# Antibody side chains at the surface of a Pseudomonas protein

The target is a nuclear transport factor 2 family protein from Pseudomonas.

Target sequence: MKTSHPMIAFLLASLLSCSALADDVTRENAALIQNAFNDQRAGQGGIFQLLADDVVWGVAGNSPVSGTYRSREQFMTEAVKPITDQLATPIVPSVRQIVAQGSLVVAYWDGQATAKDGSRYTNSYSWHMQLKNGRITHVTAFLDTWRLVELMN

Starting antibody Fv: VH: EVQLVESGGGLVQPGGSLRLSCAASGFSLSLFGIHWVRQAPGKGLEWVAYIKPSVGYTSYADSVKGRFTISADTSKNTAYLQMNSLRAEDTAVYYCARRGSWLDLKPGSSGNLFFAYWGQGTLVTVSS VL: DIQMTQSPSSLSASVGDRVTITCRASQSISDDLAWYQQKPGKAPKLLIYSASTLQSGVPSRFSGSRSGTDFTLTISSLQPEDFATYYCQQYKSAYRTFGQGTKVEIK

A model of the two together, with the target as the first chain:
């Protein structure tokens, strides 16, 4: 019998290659998100630059901006701008934890800013992000919606 | 309907004290802060103080720092302005005011920190 | 601090006249400017926010505009009920400041 189970060897190599590629995708996606948060802290861009044009962004909970946005343009115009219009400074993120599995990355982070009225705005977020080809295609965002209502009212 | 009603104005001697009240209805002080704006006789408008009860934030004009204290009782939906060490130049009509709500703005608006709602005012006279 | 310089301090005009009032900010405030009308013995009333947006219920003869740091309130055809003092106010910063006011008298 020669080493002539090439079908078995090919199947095993293919299975190992798929597993290694999945681990690489997990590490790449986690690094991409962490780097975007680091860029945000440095004032050099941020997480929104990773959004696909047709991203679906869900804001969980019950707030004036809670709901589903179905493009980057809609999300930036109808959710982000109303919030940033109340701020004197950008939101500075502090990442507490990033958890990733394949195309899914979850970021738990705290944000702080100065509101235009001079008061401090703080919140805590859990962003559940689905990535494809280095772009964010779906987000479910959890945050303290009471803090958001206070800021925006 | 949003309403603001000031009370507590009157005549007081220099160095005296007075407490103004601003009773709010149609919205909650747990969601909105209250400003005090005053107007001396024949003069323009001057911002005096601000409270945001939800986060315990207060701020004051330099002209009243250390003498005036703004507070709120959210259970009574009422803001207060405690005025101590009163001076003749504190003579004014005192208005309470609230900002606009972002949710009520027309599309394209950049902010809501203007004063959309005003009370009728209460007169404070500091006379030697 | 952002100072608001308002002019003129007073003016007299006839019913039907076009009236302009100007306000200049000491630095850029973008469109974060409001206009108020105040009649004698009454509280100020918001007319315009975001430099040019009319508050609900304000007659269309009122308009606002911006050119850089210069802001203008225009009354296209003055009416008898427009006798009042007008104030601009910046809200770019947390320390809001008002212009000195313009008293409009009807001849």
């Amino acid at each position: 019998m020669k080493t002539s189970h090439p079908m078995i060897a090919f199947l095993l190599a293919s299975l190992l290659s798929c597993s290694a590629l999945a681990d690489d995708v997990t590490r790449e996606n986690a690094a991409l998100i962490q780097n975007a948060f680091n860029d945000q802290r440095a004032g050099q861009g941020g997480i929104f630059q990773l959004l696909a044009d047709d991203v679906v962004w869900g804001v969980a909970g019950n707030s004036p901006v809670s709901g589903t946005y179905r493009s980057r343009e809609q999300f930036m115009t109808e959710a982000v701008k109303p919030i940033t219009d109340q701020l004197a400074t950008p939101i500075v993120p502090s990442v507490r934890q990033i958890v990733a599995q394949g195309s899914l990355v979850v970021a738990y982070w705290d944000g702080q800013a100065t509101a235009k009225d001079g008061s401090r705005y703080t919140n805590s977020y859990s962003w559940h992000m689905q990535l494809k080809n280095g772009r964010i295609t779906h987000v479910t965002a959890f945050l303290d919606t009471w803090r958001l209502v206070e800021l925006m009212n | 309907e949003v309403q603001l009603v000031e009370s507590g104005g009157g005549l007081v001697q220099p160095g005296g004290s007075l407490r103004l009240s601003c009773a709010a209805s149609g919205f909650s002080l747990s969601l909105f802060g209250i400003h005090w704006v005053r107007q001396a006789p024949g003069k323009g408008l001057e911002w005096v103080a601000y409270i945001k009860p939800s986060v315990g934030y207060t701020s004051y004009a330099d002209s009243v720092k250390g003498r005036f204290t703004i507070s709120a009782d959210t259970s009574k939906n009422t803001a207060y302005l405690q005025m101590n060490s009163l001076r003749a130049e504190d003579t004014a009509v005192y208005y309470c005011a609230r900002r606009g709500s972002w949710l009520d703005l027309k599309p394209g608006s950049s902010g809501n920190l203007f004063f959309a709602y005003w009370g009728q005012g209460t007169l404070v006279t500091v006379s030697s | 601090d952002i100072q608001m310089t308002q002019s003129p301090s007073s003016l007299s005009a006839s019913v039907g006249d076009r009236v302009t009032i100007t306000c200049r900010a000491s630095q850029s405030i973008s469109d974060d400017l409001a206009w108020y009308q105040q009649k004698p013995g009454k509280a100020p009333k918001l007319l315009i926010y975001s430099a040019s947006t009319l508050q609900s219920g304000v007659p269309s003869r009122f308009s606002g505009s911006r050119s850089g740091t210069d802001f203008t309130l225009t009354i296209s055809s003055l009416q008898p009920e427009d006798f009042a003092t007008y104030y601009c106010q910046q809200y770019k910063s947390a320390y809001r400041t008002f212009g000195q006011g313009t008293k409009v008298e009807i001849k």

Every structure and binding outcome here is a computed prediction, with nothing measured in an assay.

## The heavy-chain loops

Round 1 puts phenylalanine in place of both HC Tyr57 and HC Trp102. (HC and LC mark the antibody's heavy and light chains, each numbered sequentially; unmarked residues are the target's.) The tyrosine, in CDR-H2, rests on Gly118 and Ser119, and the tryptophan, in CDR-H3, on Pro82 and Met152. When these swaps are introduced, predicted binding improves, and this design becomes the reference, the one to beat. HC Phe57 keeps both neighbours, so the hydroxyl seems dispensable, while HC Phe102 keeps only Met152. The contacts do not explain the gain.

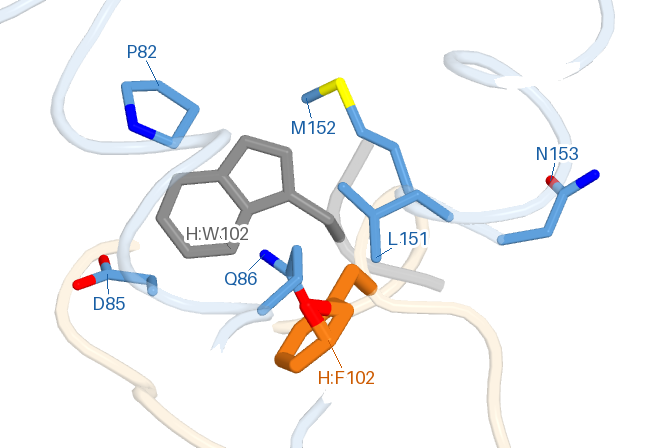
Phenylalanine in place of HC Trp102 near Pro82 and Met152, with the old side chain gray, the new one orange and target residues blue. Here and below, any dashes link polar atoms that lie close in one sampled model; the text counts only contacts that most of the models share.

Round 2 tries leucine in place of HC Arg99, a CDR-H3 residue that lies against Asn153 and hydrogen-bonds to its backbone. The calculation gives weaker binding, and the reference stands. The variant has no reliable pose. Leucine's side chain cannot donate a hydrogen bond, which probably costs an anchor at the end of the target chain.

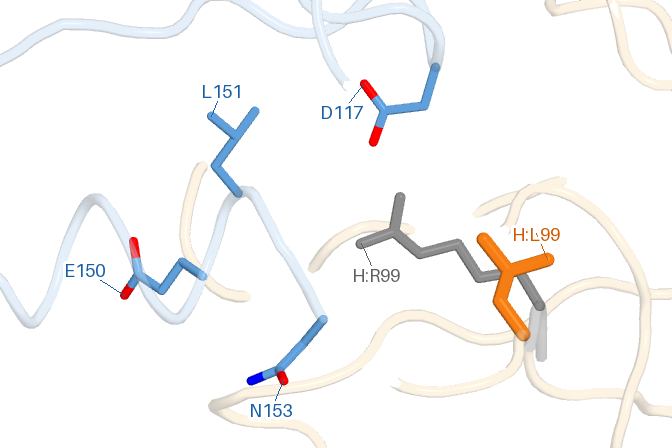
Leucine in place of HC Arg99, with Glu150, Leu151 and Asn153.

Round 3 combines valine in place of HC Phe32, leucine in place of HC Phe57 and glutamine in place of HC Ser101. The first ring, in CDR-H1, meets Asn153, the second covers Gly118 and Ser119, and the serine only grazes Asn153. Predicted binding moves sharply downward, and the swaps are dropped. The model cannot place this variant with confidence. Losing flat aromatic surfaces may be the cause, though no swap is tested alone.

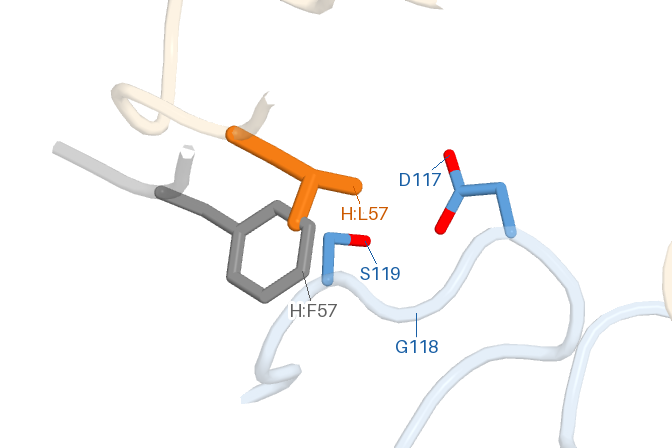
Leucine in place of HC Phe57, with Asp117, Gly118 and Ser119.

## The light chain and Lys116

Round 4 sets phenylalanine in place of LC Asp32, a CDR-L1 residue without a lasting target contact. With this swap, modelled binding improves, giving a new reference. The ring settles against Asp85 and Lys116. CDR-H3 also gains hydrogen bonds, from the backbones of HC Ser109 and HC Gly111 to Lys81 and Asp85 respectively, and from HC Asn112 to Gln86. The ring likely suits the hydrocarbon stem of Lys116, and removing a negative charge near Asp85 may help too.

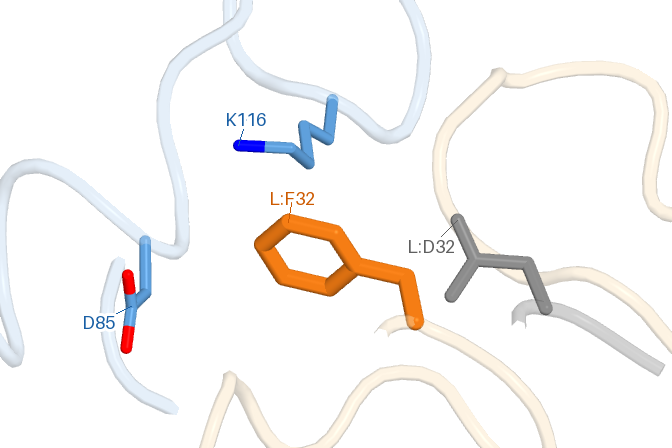
Phenylalanine in place of LC Asp32, with Asp85 and Lys116.

Round 5 tests tyrosine in place of LC Lys92, which lies against Lys116 from CDR-L3. Computed binding is about the same, so the reference is unchanged. Tyrosine touches the same residue, suggesting that either a ring or a long chain can supply this contact.

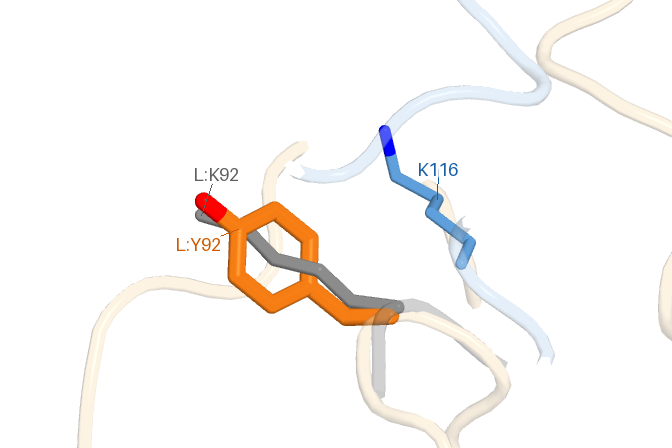
Tyrosine in place of LC Lys92, with Lys116.

Round 6 again uses tyrosine in place of LC Lys92, now with histidine in place of LC Tyr95, alanine in place of HC Asp104 and threonine in place of HC Pro107. Of the old residues, only the lysine steadily touches the target, at Lys116. The predicted direction for binding is upward, and all four swaps enter the reference. LC Tyr92 meets Lys116, while the others still make no stable contact. Since the tyrosine alone was neutral, the gain presumably needs at least one of its companions, perhaps through loop shape.

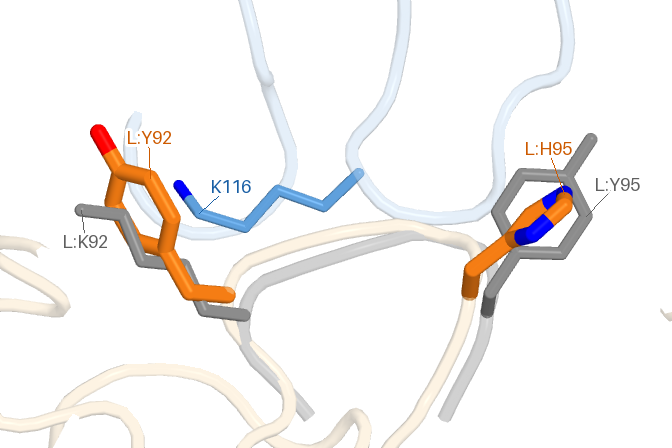
Tyrosine in place of LC Lys92 and histidine in place of LC Tyr95, with Lys116.

## Around the Asp117 loop

Round 7 places glutamate in place of HC Leu113, a CDR-H3 residue nestled against Lys116. Once it is introduced, predicted binding is greatly weakened, and leucine stays. The glutamate ends up near the like charge of Asp117. HC Phe102 gains a backbone hydrogen bond with Met152 but leaves Pro64, which it touches in the reference. HC Ser54 leaves Glu150, and HC Gly111 loses its bond to Asp85. Repulsion and lost nonpolar packing probably unsettle the wider interface.

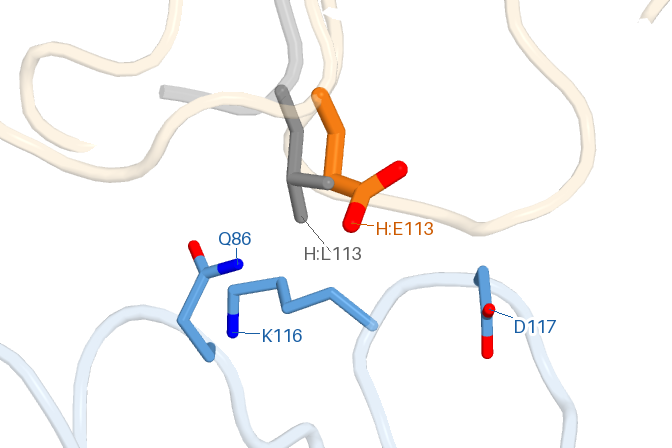
Glutamate in place of HC Leu113, with Gln86, Lys116 and Asp117.

Round 8 brings proline in place of both HC Tyr50 and HC Gly111, phenylalanine in place of HC Gly108, and serine in place of HC Leu113. The tyrosine, in CDR-H2, lies against Asp117 and hydrogen-bonds to it. HC Gly111 bonds to Asp85 through its backbone, HC Gly108 brushes Lys81, and the leucine meets Lys116. Computed binding is far weaker, so none is kept. No dependable pose emerges. Proline restricts the backbone and lacks an amide hydrogen, but any of these swaps could contribute.

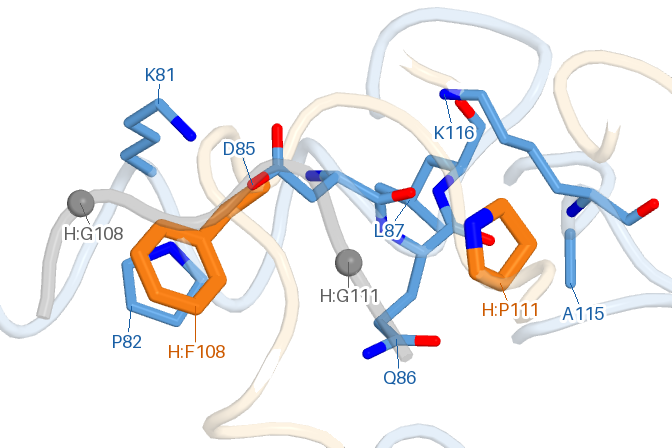
Proline in place of HC Gly111 and phenylalanine in place of HC Gly108, overlaid on the reference pose near Lys81, Asp85 and Gln86.

Round 9 joins serine in place of HC Thr58, aspartate in place of HC Ser101 and lysine in place of LC Ala94. Neither heavy-chain residue holds a target contact, while the alanine, in CDR-L3, touches Asp117 and shares a backbone hydrogen bond with Lys116. Predicted binding moves upward, and the trio joins the reference. LC Lys94 keeps those contacts and also reaches Gly118; the other two remain out of steady contact. HC Lys52 trades a hydrogen bond to Ser119 for one to the Asn153 backbone, which HC Asn112 releases. A longer, positive side chain plausibly suits this loop, though its share of the gain is unknown.

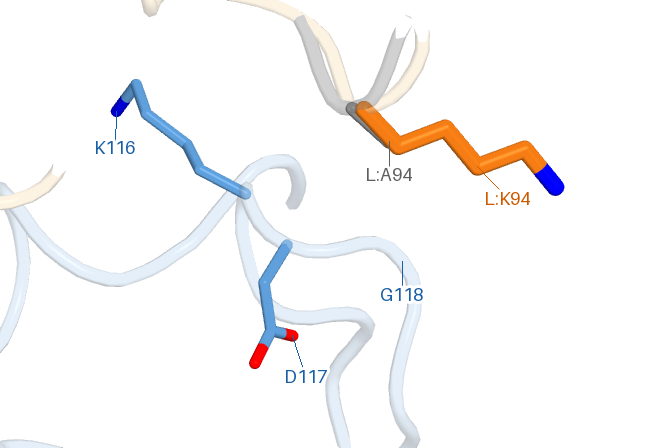
Lysine in place of LC Ala94, with Lys116, Asp117 and Gly118.

## The target's helices

Round 10 pairs phenylalanine in place of HC Leu31 with leucine in place of HC Phe102. The old CDR-H1 leucine leans on Trp146, and the old ring spans Pro64, Pro82 and Met152. With both introduced, modelled binding is much weakened, and the reference holds. HC Phe31 still meets Trp146, while HC Leu102 misses Pro82. Poorer filling of that nonpolar patch or an awkward fit at Trp146 could be responsible.

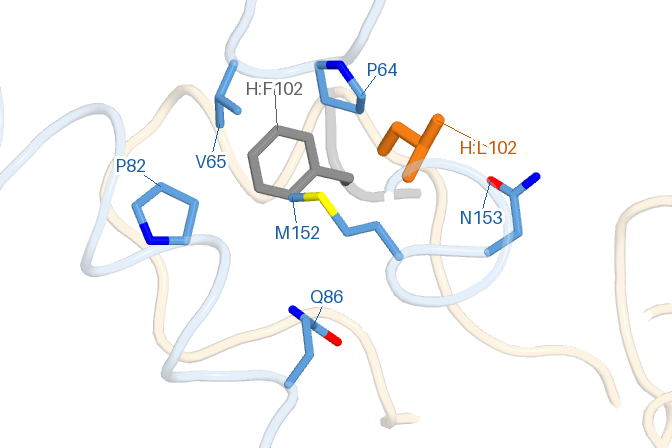
Leucine in place of HC Phe102, with Pro64, Pro82 and Met152.

Round 11 offers isoleucine in place of HC Leu31, again beside Trp146. The calculation gives weaker binding, so leucine is retained. Isoleucine keeps Trp146 and even adds Asn153, so the contacts do not explain the loss. Leucine's particular shape may simply fit better.

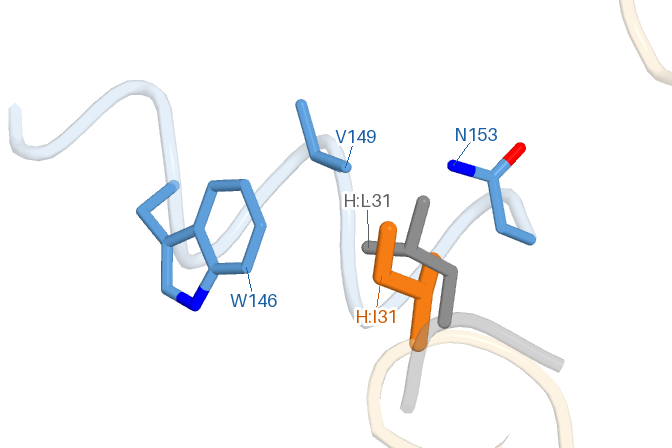
Isoleucine in place of HC Leu31, with Trp146, Val149 and Asn153.

Round 12 tries serine in place of HC Gly111, which now only skims Asp85 and Gln86. Predicted binding heads steeply downward, and glycine stays. Serine skims the same residues, but the hydrogen bonds from HC Ser109 to Lys81 and from HC Asn112 to Gln86 disappear. The loop probably needs glycine's small size or backbone freedom to position its neighbours.

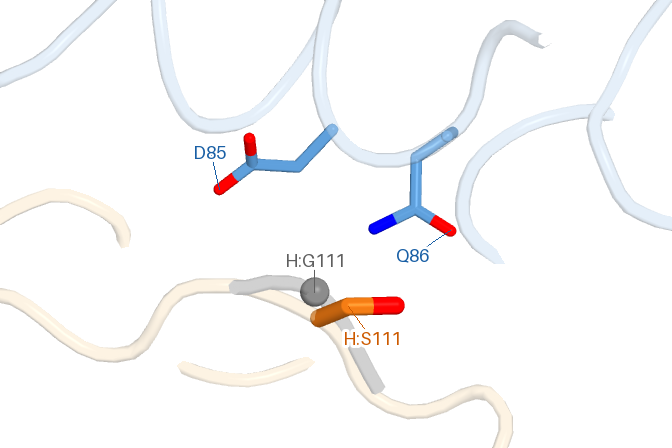
Serine in place of HC Gly111, with Asp85 and Gln86.

## Across the loop and helices

Round 13 uses tyrosine in place of HC Phe57, arginine in place of HC Leu113 and alanine in place of LC Phe32. The old residues respectively cover Gly118 and Ser119, touch Lys116, and span Asp85 and Lys116. When the swaps go in, predicted binding is severely weakened, and they are discarded. The pose is uncertain. Stripping nonpolar partners from Lys116 while bringing a positive charge close is a plausible cause.

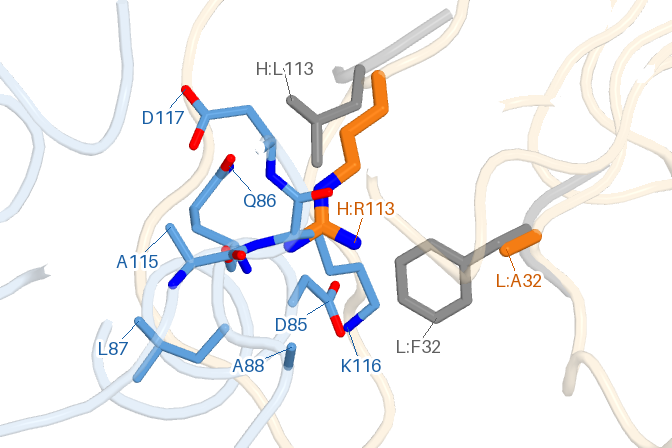
Arginine in place of HC Leu113 and alanine in place of LC Phe32, overlaid on the reference pose near Asp85, Lys116 and Asp117.

Round 14 puts lysine in place of HC Tyr50, the ring hydrogen-bonded to Asp117. Computed binding is far weaker, leaving tyrosine in the reference. The lysine does touch Asp117 and forms a salt bridge with it, but HC Lys52 loses its bond to the Asn153 backbone. Because HC Lys52 already pairs with Asp117, another positive charge may crowd the site without replacing the ring's support.

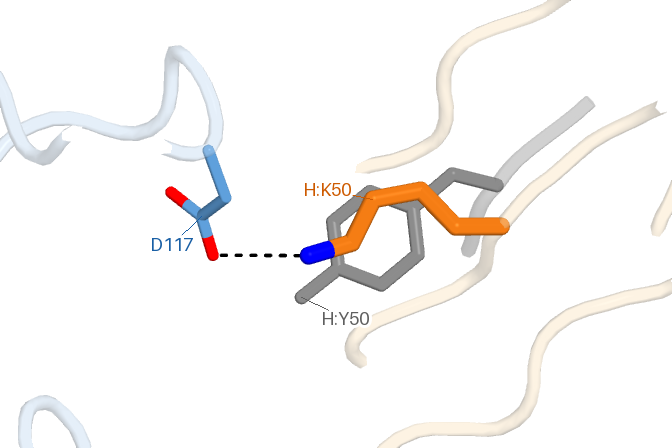
Lysine in place of HC Tyr50, with Asp117.

Round 15 combines arginine in place of HC Lys52 with tyrosine in place of HC Phe57. The lysine forms its Asp117 salt bridge and bonds to the backbones of Glu150 and Asn153, while the ring covers Gly118 and Ser119. The predicted direction for binding is strongly downward, and neither swap survives. The antibody shifts, putting both new residues against Ala42. Tyrosine was compatible with the original site in the starting design, so the bulkier arginine is the likelier culprit.

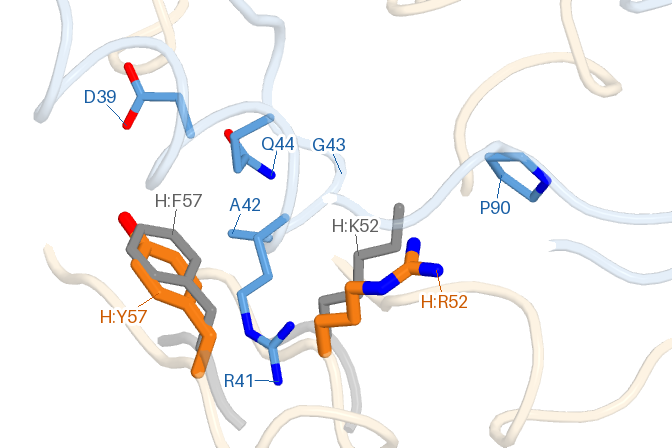
Arginine in place of HC Lys52 and tyrosine in place of HC Phe57 near Arg41, Ala42 and Gly43, with the reference antibody overlaid on the variant's pose.

Round 16 brings histidine in place of HC Tyr50, phenylalanine in place of HC Ser54, leucine in place of HC Phe57 and lysine in place of HC Phe102. In order, the old residues meet Asp117, Glu150, the Gly118–Ser119 strand and the patch around Met152. With these introduced, modelled binding is greatly weakened, and the reference remains. No trustworthy pose is found. A charge on that nonpolar patch is probably costly, though the CDR-H2 swaps may matter as much.

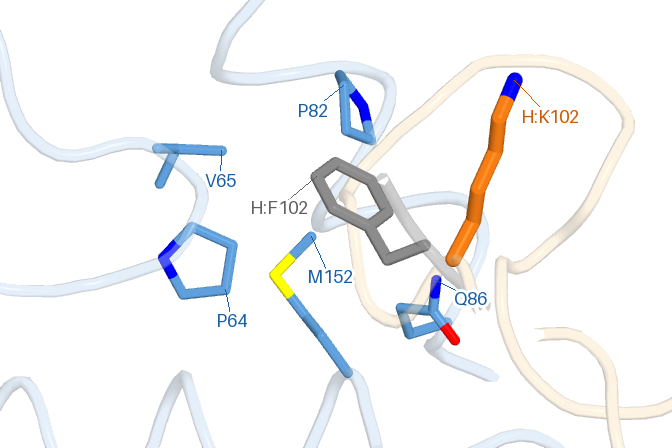
Lysine in place of HC Phe102, overlaid on the reference pose near Pro64, Pro82 and Met152.

Round 17 tests lysine in place of HC Gly108, tyrosine in place of HC Gly111 and valine in place of HC Leu113. The glycines lightly touch the helix at Lys81, Asp85 and Gln86, and the leucine rests on Lys116. The calculation gives much weaker binding, and the swaps are set aside. The model settles on no convincing pose. Since even serine was poorly tolerated at HC position 111, tyrosine may well disturb the loop, although its effect is not isolated.

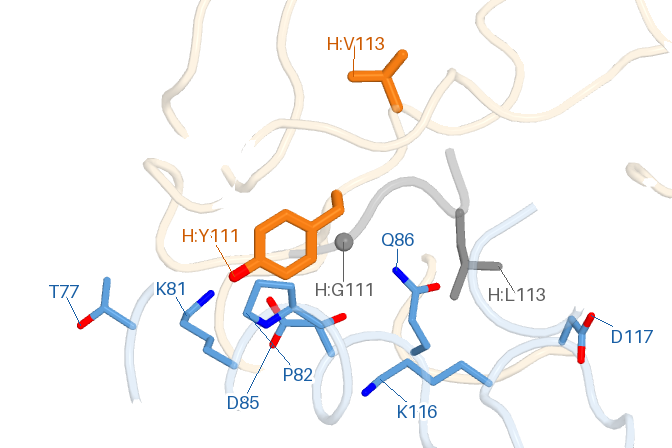
Tyrosine in place of HC Gly111 and valine in place of HC Leu113, overlaid on the reference pose near Asp85, Gln86 and Lys116.

## The interface as a whole

The best design is the reference from round 9, carrying the swaps of rounds 1, 4, 6 and 9. Its interface is modelled with confidence, and its predicted binding is far better than the starting design's.

Final sequence: VH: EVQLVESGGGLVQPGGSLRLSCAASGFSLSLFGIHWVRQAPGKGLEWVAYIKPSVGFSSYADSVKGRFTISADTSKNTAYLQMNSLRAEDTAVYYCARRGDFLALKTGSSGNLFFAYWGQGTLVTVSS VL: DIQMTQSPSSLSASVGDRVTITCRASQSISDFLAWYQQKPGKAPKLLIYSASTLQSGVPSRFSGSRSGTDFTLTISSLQPEDFATYYCQQYYSKHRTFGQGTKVEIK

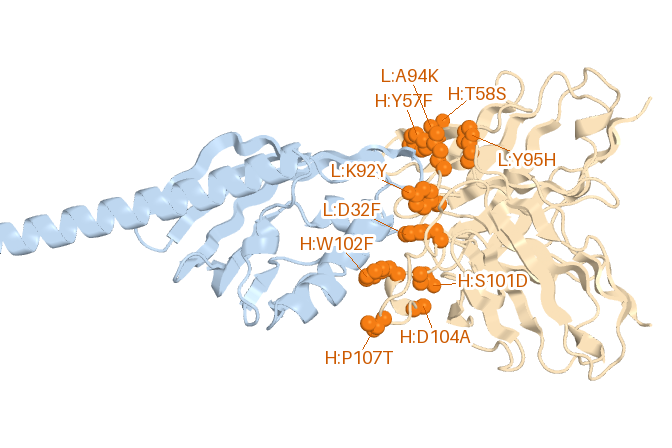
The final complex, with the target pale blue, the antibody pale orange and side chains that differ from the start as orange spheres.

At the target's Lys116–Asp117 loop, the predictions favor nonpolar partners for Lys116, namely an aromatic LC Phe32 and HC Leu113. They favor meeting Asp117 with the hydrogen-bonding ring of HC Tyr50 and the charge of HC Lys52. LC Lys94 and HC Phe57 extend the contact toward Gly118 and Ser119, though neither was tested alone.

Along the helices, they favor leucine at HC 31 against Trp146, a ring at HC 102 over Pro64, Pro82 and Met152, and the hydrogen-bonding HC Arg99 at Gln86 and the chain's end, where HC Phe32 also rests. Glycine at HC 111 appears to let its neighbours bond to Lys81 and Gln86.

The predictions argue against negative charge at HC 113, lysine at HC 50, leucine at HC 99 and even a small side chain at HC 111. An added contact or salt bridge seems a poor trade when it disturbs the surrounding hydrogen bonds.